The target was a DNA-binding helix-turn-helix protein, or possibly one domain of it. Its site combined a largely basic, polar patch with a more hydrophobic loop and helix near the C-terminus.

Target sequence: MRNNDEIVAYVDNLRKSQNMSLNELARATGLAKSSLSRYFNKTRDFPVNKVHLFAKALHTTSENILGFEPDDSKTGSTSRDENESQQADLDDDDTIFTFQGRPIPPEDLKIIRRLLKNDDDE

Starting minibinder, 69 residues: SPYLVREFKRILTRFAEYEDVSDFVIDQLEAIETGEMEKVIKENEDIENPGPKFLLKLFKAFVKALKNN

The predicted pose of the binder on its target:
């Protein structure tokens, strides 16, 4: 089982072996590029609770990244889609605003709308 | 506005439970405390993922509102 520094090194080496840039890894994991930079330069610990995002992006398993094997199945995982990209933007007065498919609480939505409208400083 | 800062930090904290933005939320909260908010904006100008991109848009709007009081 790998410690945090070993996980970072493993993930970084695996990314490089696939000729994947940091931008490409950010797109594939869904994470902010600056967060990845902090993991790889060690200004923030690697998020072991998010290993599955890296496993999917790097075409391997969470168990392989964490350093314990083997698991039972080897057929490779089939990913379905999932990614219905949505997003919800608050750009126009929509009545339903979601973030990653989940609704934003009404009390937060009021403040978010005020900020994004820029002229309304209530 | 001290009220705006407090409410925005509360909203950011709620976004921390979403995996793809939780560490980005921490970066934004730190920048608010240190005053280095423009640095976070510049670091992420080319962000493409929808979750982080929305949070950056919201953070930029907050910074603009602080400048306008």
């Amino acid at each position: 089982m790998r410690n945090n520094d070993e996980i970072v090194a493993y993930v970084d080496n695996l990314r490089k072996s696939q000729n994947m840039s940091l931008n490409e890894l950010a797109r594939a994991t869904g994470l902010a590029k600056s967060s990845l930079s902090r993991y790889f330069n060690k200004t923030r610990d690697f998020p072991v609770n998010k290993v599955h995002l890296f496993a999917k992006a790097l075409h391997t398993t969470s168990e392989n990244i964490l350093g314990f094997e083997p698991d039972d199945s080897k057929t490779g995982s089939t990913s379905r889609d999932e990614n219905e990209s949505q997003q919800a933007d608050l750009d126009d007065d929509d009545t339903i605003f979601t973030f990653q498919g989940r609704p934003i609480p009404p009390e937060d939505l009021k403040i978010i709308r005020r900020l994004l409208k820029n002229d309304d400083d209530e | 506005s001290p009220y705006l800062v407090r409410e925005f930090k509360r909203i950011l904290t709620r976004f921390a439970e979403y995996e793809d933005v939780s560490d980005f939320v921490i970066d934004q909260l730190e920048a608010i405390e240190t005053g280095e908010m423009e640095k976070v904006i510049k670091e992420n100008e080319d962000i493409e993922n929808p979750g982080p991109k929305f949070l950056l848009k919201l953070f930029k709007a907050f910074v603009k509102a602080l400048k306008n009081n």

All structures and binding effects here came from computation, not experiment. Each mutant was built on and compared with the parent sequence, the best binder up to that point. Replacements always refer to binder residues.

## Mutant 1: F24→N/F54→M

Binder F24 rested on target A32, and binder F54 on target L90 and F99. The predicted outcome was a large loss of affinity. No reliable binding pose emerged, probably because hydrophobic packing was lost, though either replacement could have been responsible.

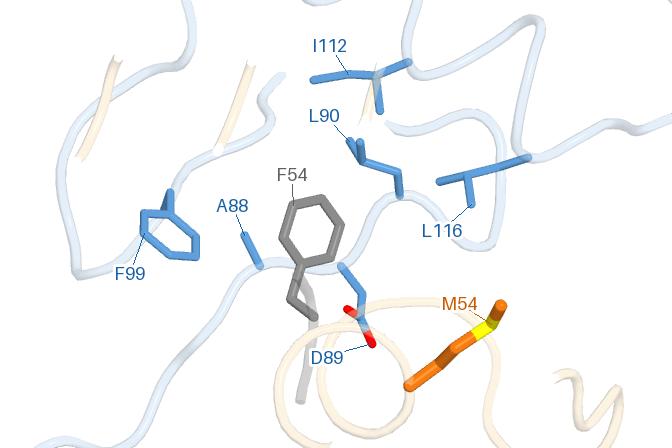
F54→M overlaid on the parent's pose near target L90 and F99, with the old side chain gray, the new one orange and target residues blue. Each close-up shows one of several predicted models, with close polar atoms joined by dashes; the discussion ignores those that don't recur across predictions.

## Mutant 2: D20→I/N44→W

Binder D20 and N44 hydrogen-bonded to target Q100 and S34, respectively. The prediction flagged a loss of affinity. The binder could not be placed with confidence, perhaps because larger hydrophobic groups suited one or both polar partners poorly.

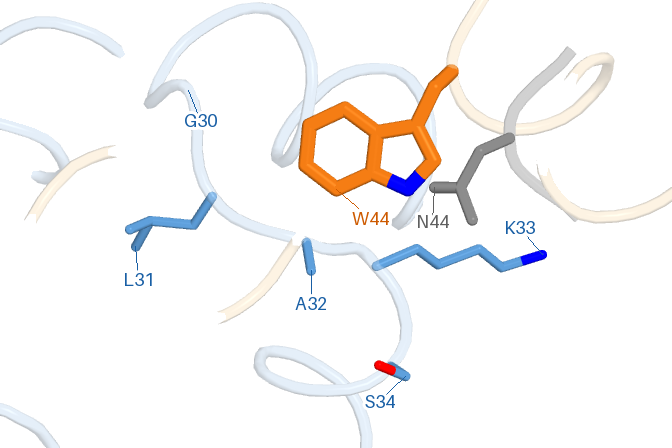
N44→W near target A32, K33 and S34.

## Mutant 3: D20→E/G51→A

Binder D20 hydrogen-bonded to target Q100, while G51, in the binder's fourth helix, grazed target F99. In this mutant the modelled interaction was strengthened, and it became the parent sequence.

Binder A51 packed against target F99, whereas binder E20 only brushed the surface. Elsewhere, binder P50 met target Q87, and binder K57 formed a salt bridge with target D92. Alanine's methyl group may have filled a gap and steadied the helix, but it was not tested alone.

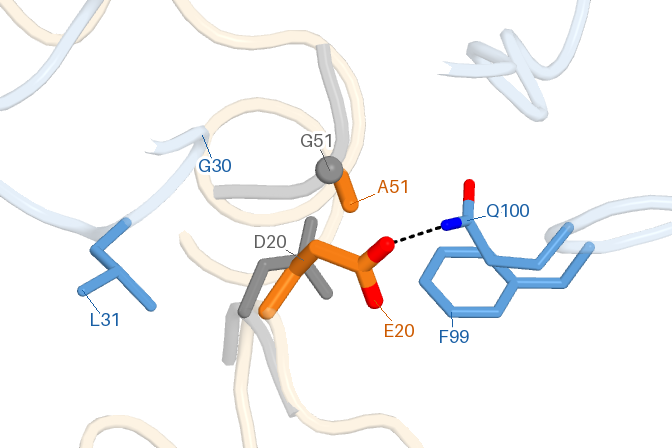
D20→E/G51→A with target G30, L31, F99 and Q100.

## Mutant 4: Y18→F/N49→F

Binder Y18 lay against target F99, Q100 and R102. Binder N49 touched target G30 and hydrogen-bonded to the target backbone at A26 and L31. With this pair, the binder was predicted to end up binding far worse. It had no dependable pose. A ring may have crowded the loop at position 49, or the tyrosine hydroxyl may have mattered.

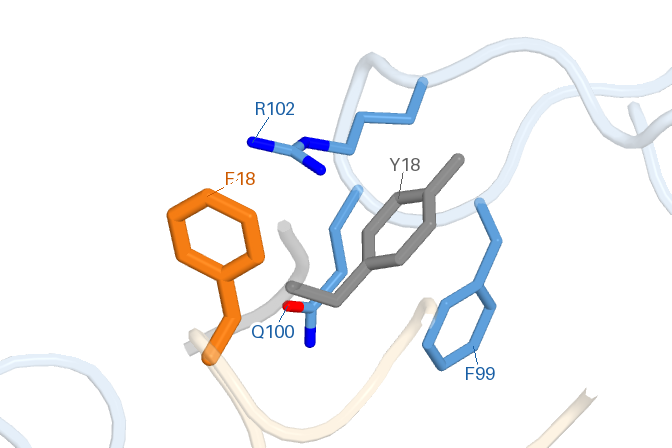
Y18→F beside target F99, Q100 and R102.

## Mutant 5: E19→Y

Binder loop residue E19 packed against target K50 and L53, with a backbone hydrogen bond to K50 and another hydrogen bond to target H52. The computed verdict was a severely impaired binder. This replacement alone left no credible pose, suggesting that a bulky, neutral ring could not stand in for an acid beside the lysine and histidine.

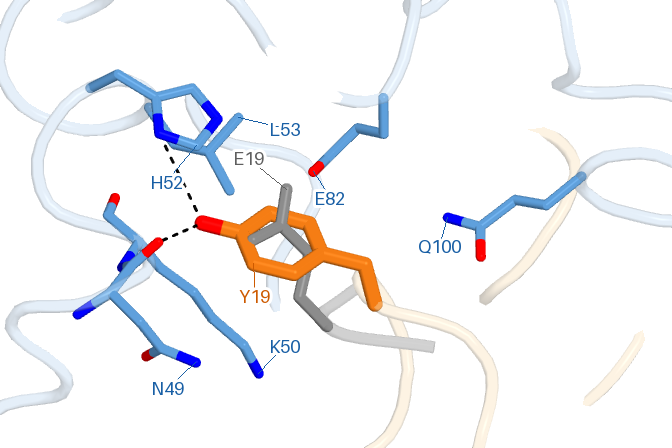
E19→Y among target K50, H52 and L53.

## Mutant 6: R10→N/A61→F

Binder R10 formed a salt bridge with target D108, and binder A61 sat against target L115 and D119. Should the binder carry both replacements, its affinity was expected to fall.

Binder N10 made no lasting contact, and F61 shifted onto target L116. Binder K57 lost target L116 and D92, although other contacts appeared, including a salt bridge from binder E7 to target R114. The missing charge, displacement by the ring, or both probably outweighed those gains.

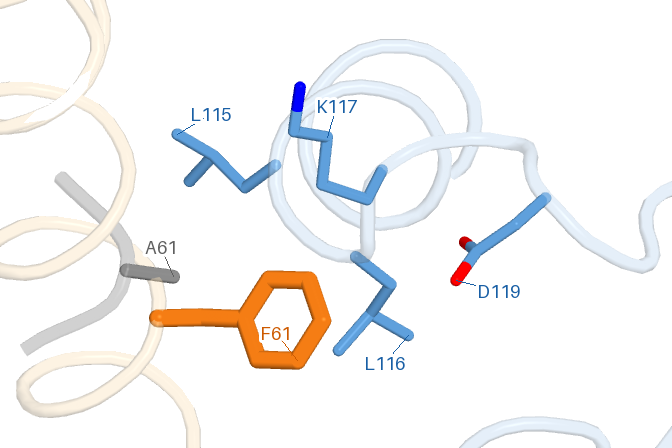
A61→F near target L115, L116 and D119.

## Mutant 7: R14→M/E30→F

Salt bridges joined binder R14 to target E107 and D108, and binder E30 to target R44. The predicted outcome was a loss of affinity. Binder M14 packed against target I104 and D108, binder F30 found no steady partner, and binder K57 lost its bridge to target D92. The new packing apparently did not repay the lost charge pairs.

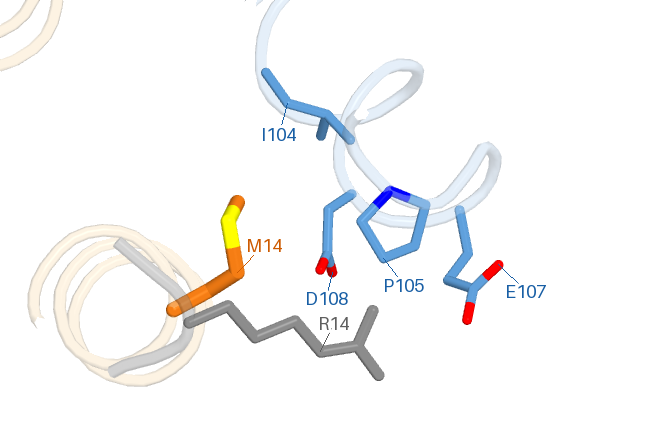
R14→M with target I104, E107 and D108.

## Mutant 8: E19→Q/K64→M

Binder E19 engaged target K50, H52 and L53, while binder K64 paired with the target acids D119 and E122. This mutant was flagged for a predicted drop in affinity.

Binder Q19 kept both hydrogen bonds and added one to the backbone of target N49, but binder M64 scarcely reached target D119. Binder K57 also lost its salt bridge. Removing either charge could explain the result, since hydrogen bonds need not make up for ionic attraction.

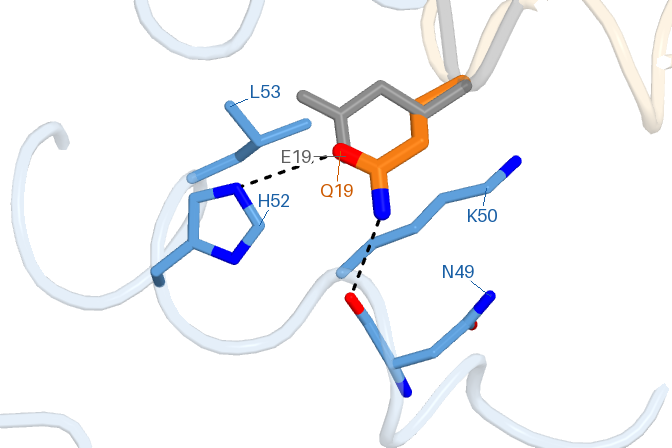
E19→Q beside target N49, K50 and H52.

## Mutant 9: D27→W/A61→T

D27, in the binder's second helix, formed salt bridges with target R38 and R44, and binder A61 touched target L115 and D119. In this mutant the modelled interaction was greatly weakened. No convincing pose remained. Losing the acid between two arginines was a plausible cause, though β-branched threonine may also have strained its helix.

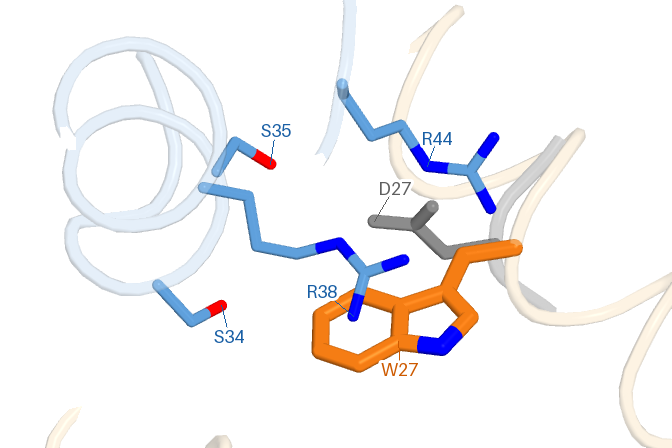
D27→W near target R38 and R44.

## Mutant 10: D27→Y/L55→W

Binder D27 paired with target R38 and R44, and binder L55 leaned on target F99. As for this combination, the binder ended up with far worse predicted binding. Its placement became uncertain, which could reflect the lost charge, crowding by tryptophan, or both.

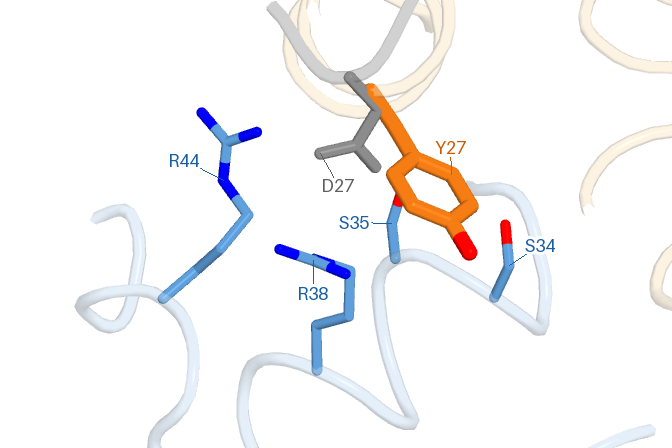
D27→Y with target S34, S35, R38 and R44.

## Mutant 11: N49→D/F62→L

Binder N49 hydrogen-bonded to the backbone of target A26 and L31, while binder F62 only skimmed target L115. The computed verdict was a much poorer binder, with no trustworthy pose. A negative charge may have been unwelcome near backbone carbonyls, or F62 may have supported the binder's own core.

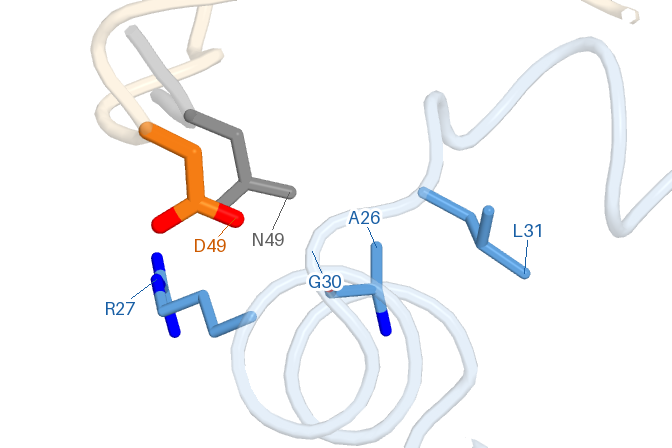
N49→D near target A26, G30 and L31.

## Mutant 12: I11→L/N49→P

Binder I11 packed against target D108, I111 and I112, and binder N49 met target A26, G30 and L31. With both replacements in place, affinity was expected to rise, and this became the parent sequence.

Binder L11 kept the same partners, while P49 traded the hydrogen bonds for packing on target A26 and G30. Binder E48 gained packing against target R27, though binder K57 lost its bridge to target D92. Proline may have stiffened the loop and leucine may have favored the helix, but their effects were not separated.

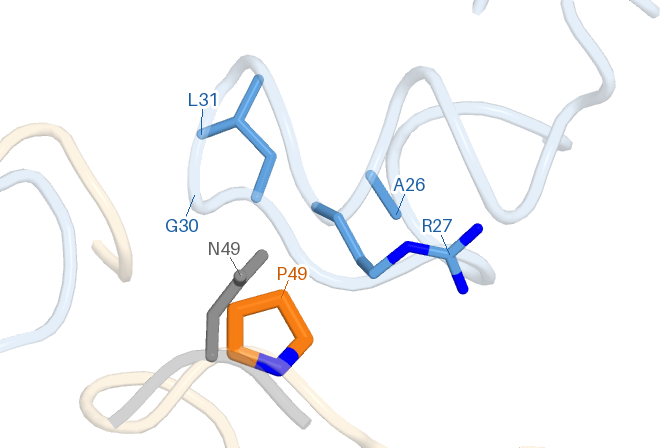
N49→P with target A26, R27, G30 and L31.

## Mutant 13: E19→I/E48→L

Binder E19 contacted target K50, H52 and L53, and binder E48 formed a salt bridge with target R27. The predicted outcome was reduced affinity.

Binder I19 lost the hydrogen bond to target H52, and binder L48 let go of target R27. Elsewhere, binder E30 lost its bridge to target R44 as binder E7 gained one to target R114. Removing acids that faced basic residues was the likely cost.

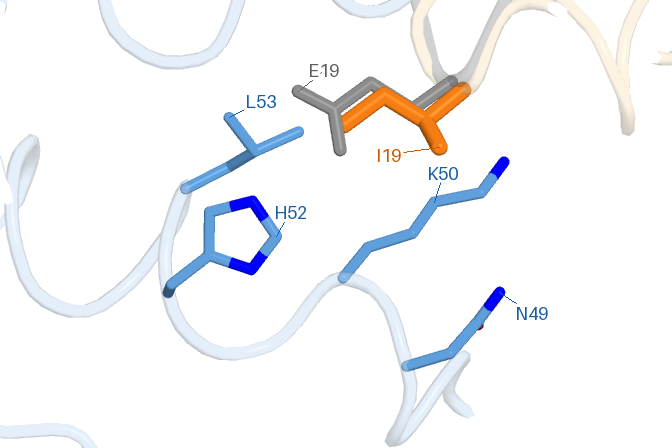
E19→I beside target K50, H52 and L53.

## Mutant 14: E17→Q

E17, at the end of the binder's first helix, formed a salt bridge with target R102. The prediction flagged an affinity gain, and the mutant became the parent sequence. Binder Q17 hydrogen-bonded to the same arginine, and binder K64 gained packing against target E122. A neutral partner apparently sufficed, but the contacts did not explain why it did better.

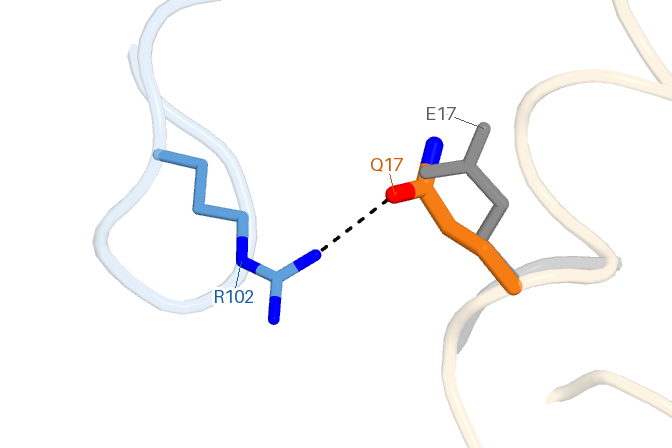
E17→Q beside target R102.

## Mutant 15: E19→Q/F54→D

Binder E19 engaged target K50, H52 and L53, and binder F54 lay on target L90 and F99. The modelled interaction was sharply weakened, and no reliable pose was found. Since E19→Q had accompanied a smaller loss in mutant 8, placing aspartate against hydrophobic residues probably added to the damage.

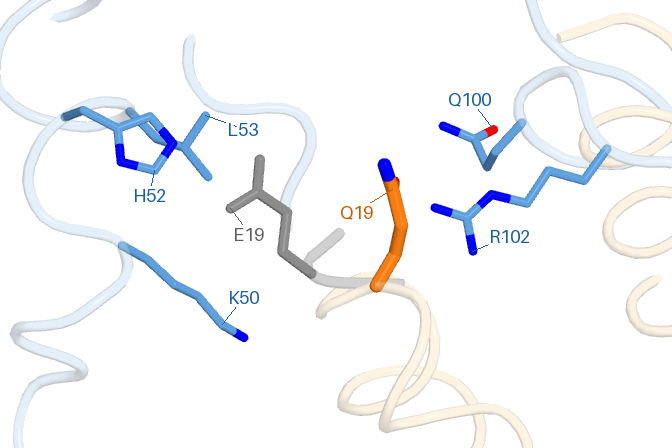
E19→Q overlaid on the parent's pose near target K50, H52 and L53.

## Mutant 16: D27→Y/D46→N

Binder D27 bridged target R38 and R44, whereas binder D46 hardly reached target N23. With this pair, the binder was predicted to bind far worse. It could not be confidently placed. Every mutant that put an aromatic ring at position 27 fared this way, which pointed to that position, although each also carried a second replacement.

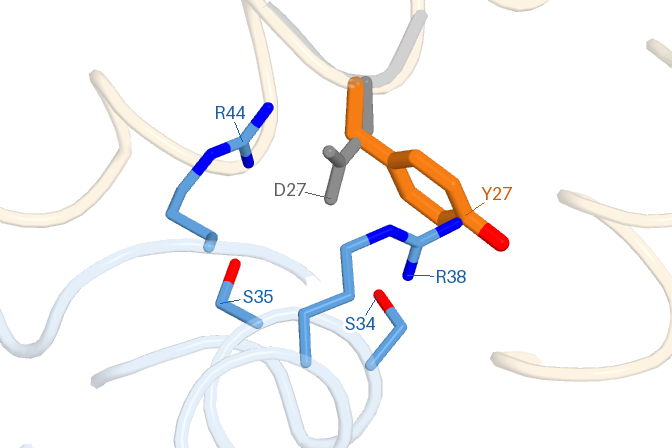
D27→Y overlaid on the parent's pose near target R38 and R44.

## The resulting binder

Mutant 14 was the best overall. It carried D20→E/G51→A, I11→L/N49→P and E17→Q, and was predicted to bind far better than the start, with a confidently modelled interface.

Final sequence: SPYLVREFKRLLTRFAQYEEVSDFVIDQLEAIETGEMEKVIKENEDIEPPAPKFLLKLFKAFVKALKNN

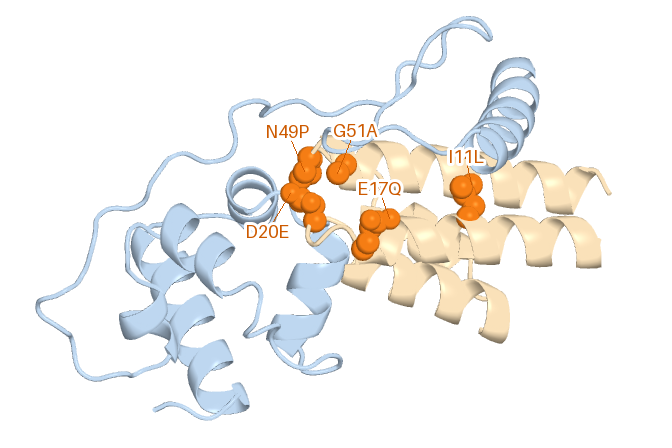
The whole final complex, with the target pale blue, the binder pale orange and side chains that differ from the start as orange spheres.

On the target's basic patch, the predictions favored acids: binder E19 by target K50 and H52, binder D27 between target R38 and R44, and binder E48 by target R27. Of these, only E19 was replaced alone. Binder D23 also engaged target Y39, R44 and K50, but was never varied. Opposite the target's acidic residues, the favored designs kept binder R10, R14 and K64.

On the hydrophobic patch, they kept binder F15, Y18 and F54 around target F99, with binder F8, L11 and L58 along the target's C-terminal helix. Binder F24 covered target A32. The predictions also favored compact binder residues at close approaches, namely P49, A51 and A61, and a neutral amide at position 17. They argued against a ring at position 19 and, on the evidence of paired replacements, against rings at 27, 49 or 61, aspartate at 49 or 54, and exchanging salt bridges for hydrophobic bulk.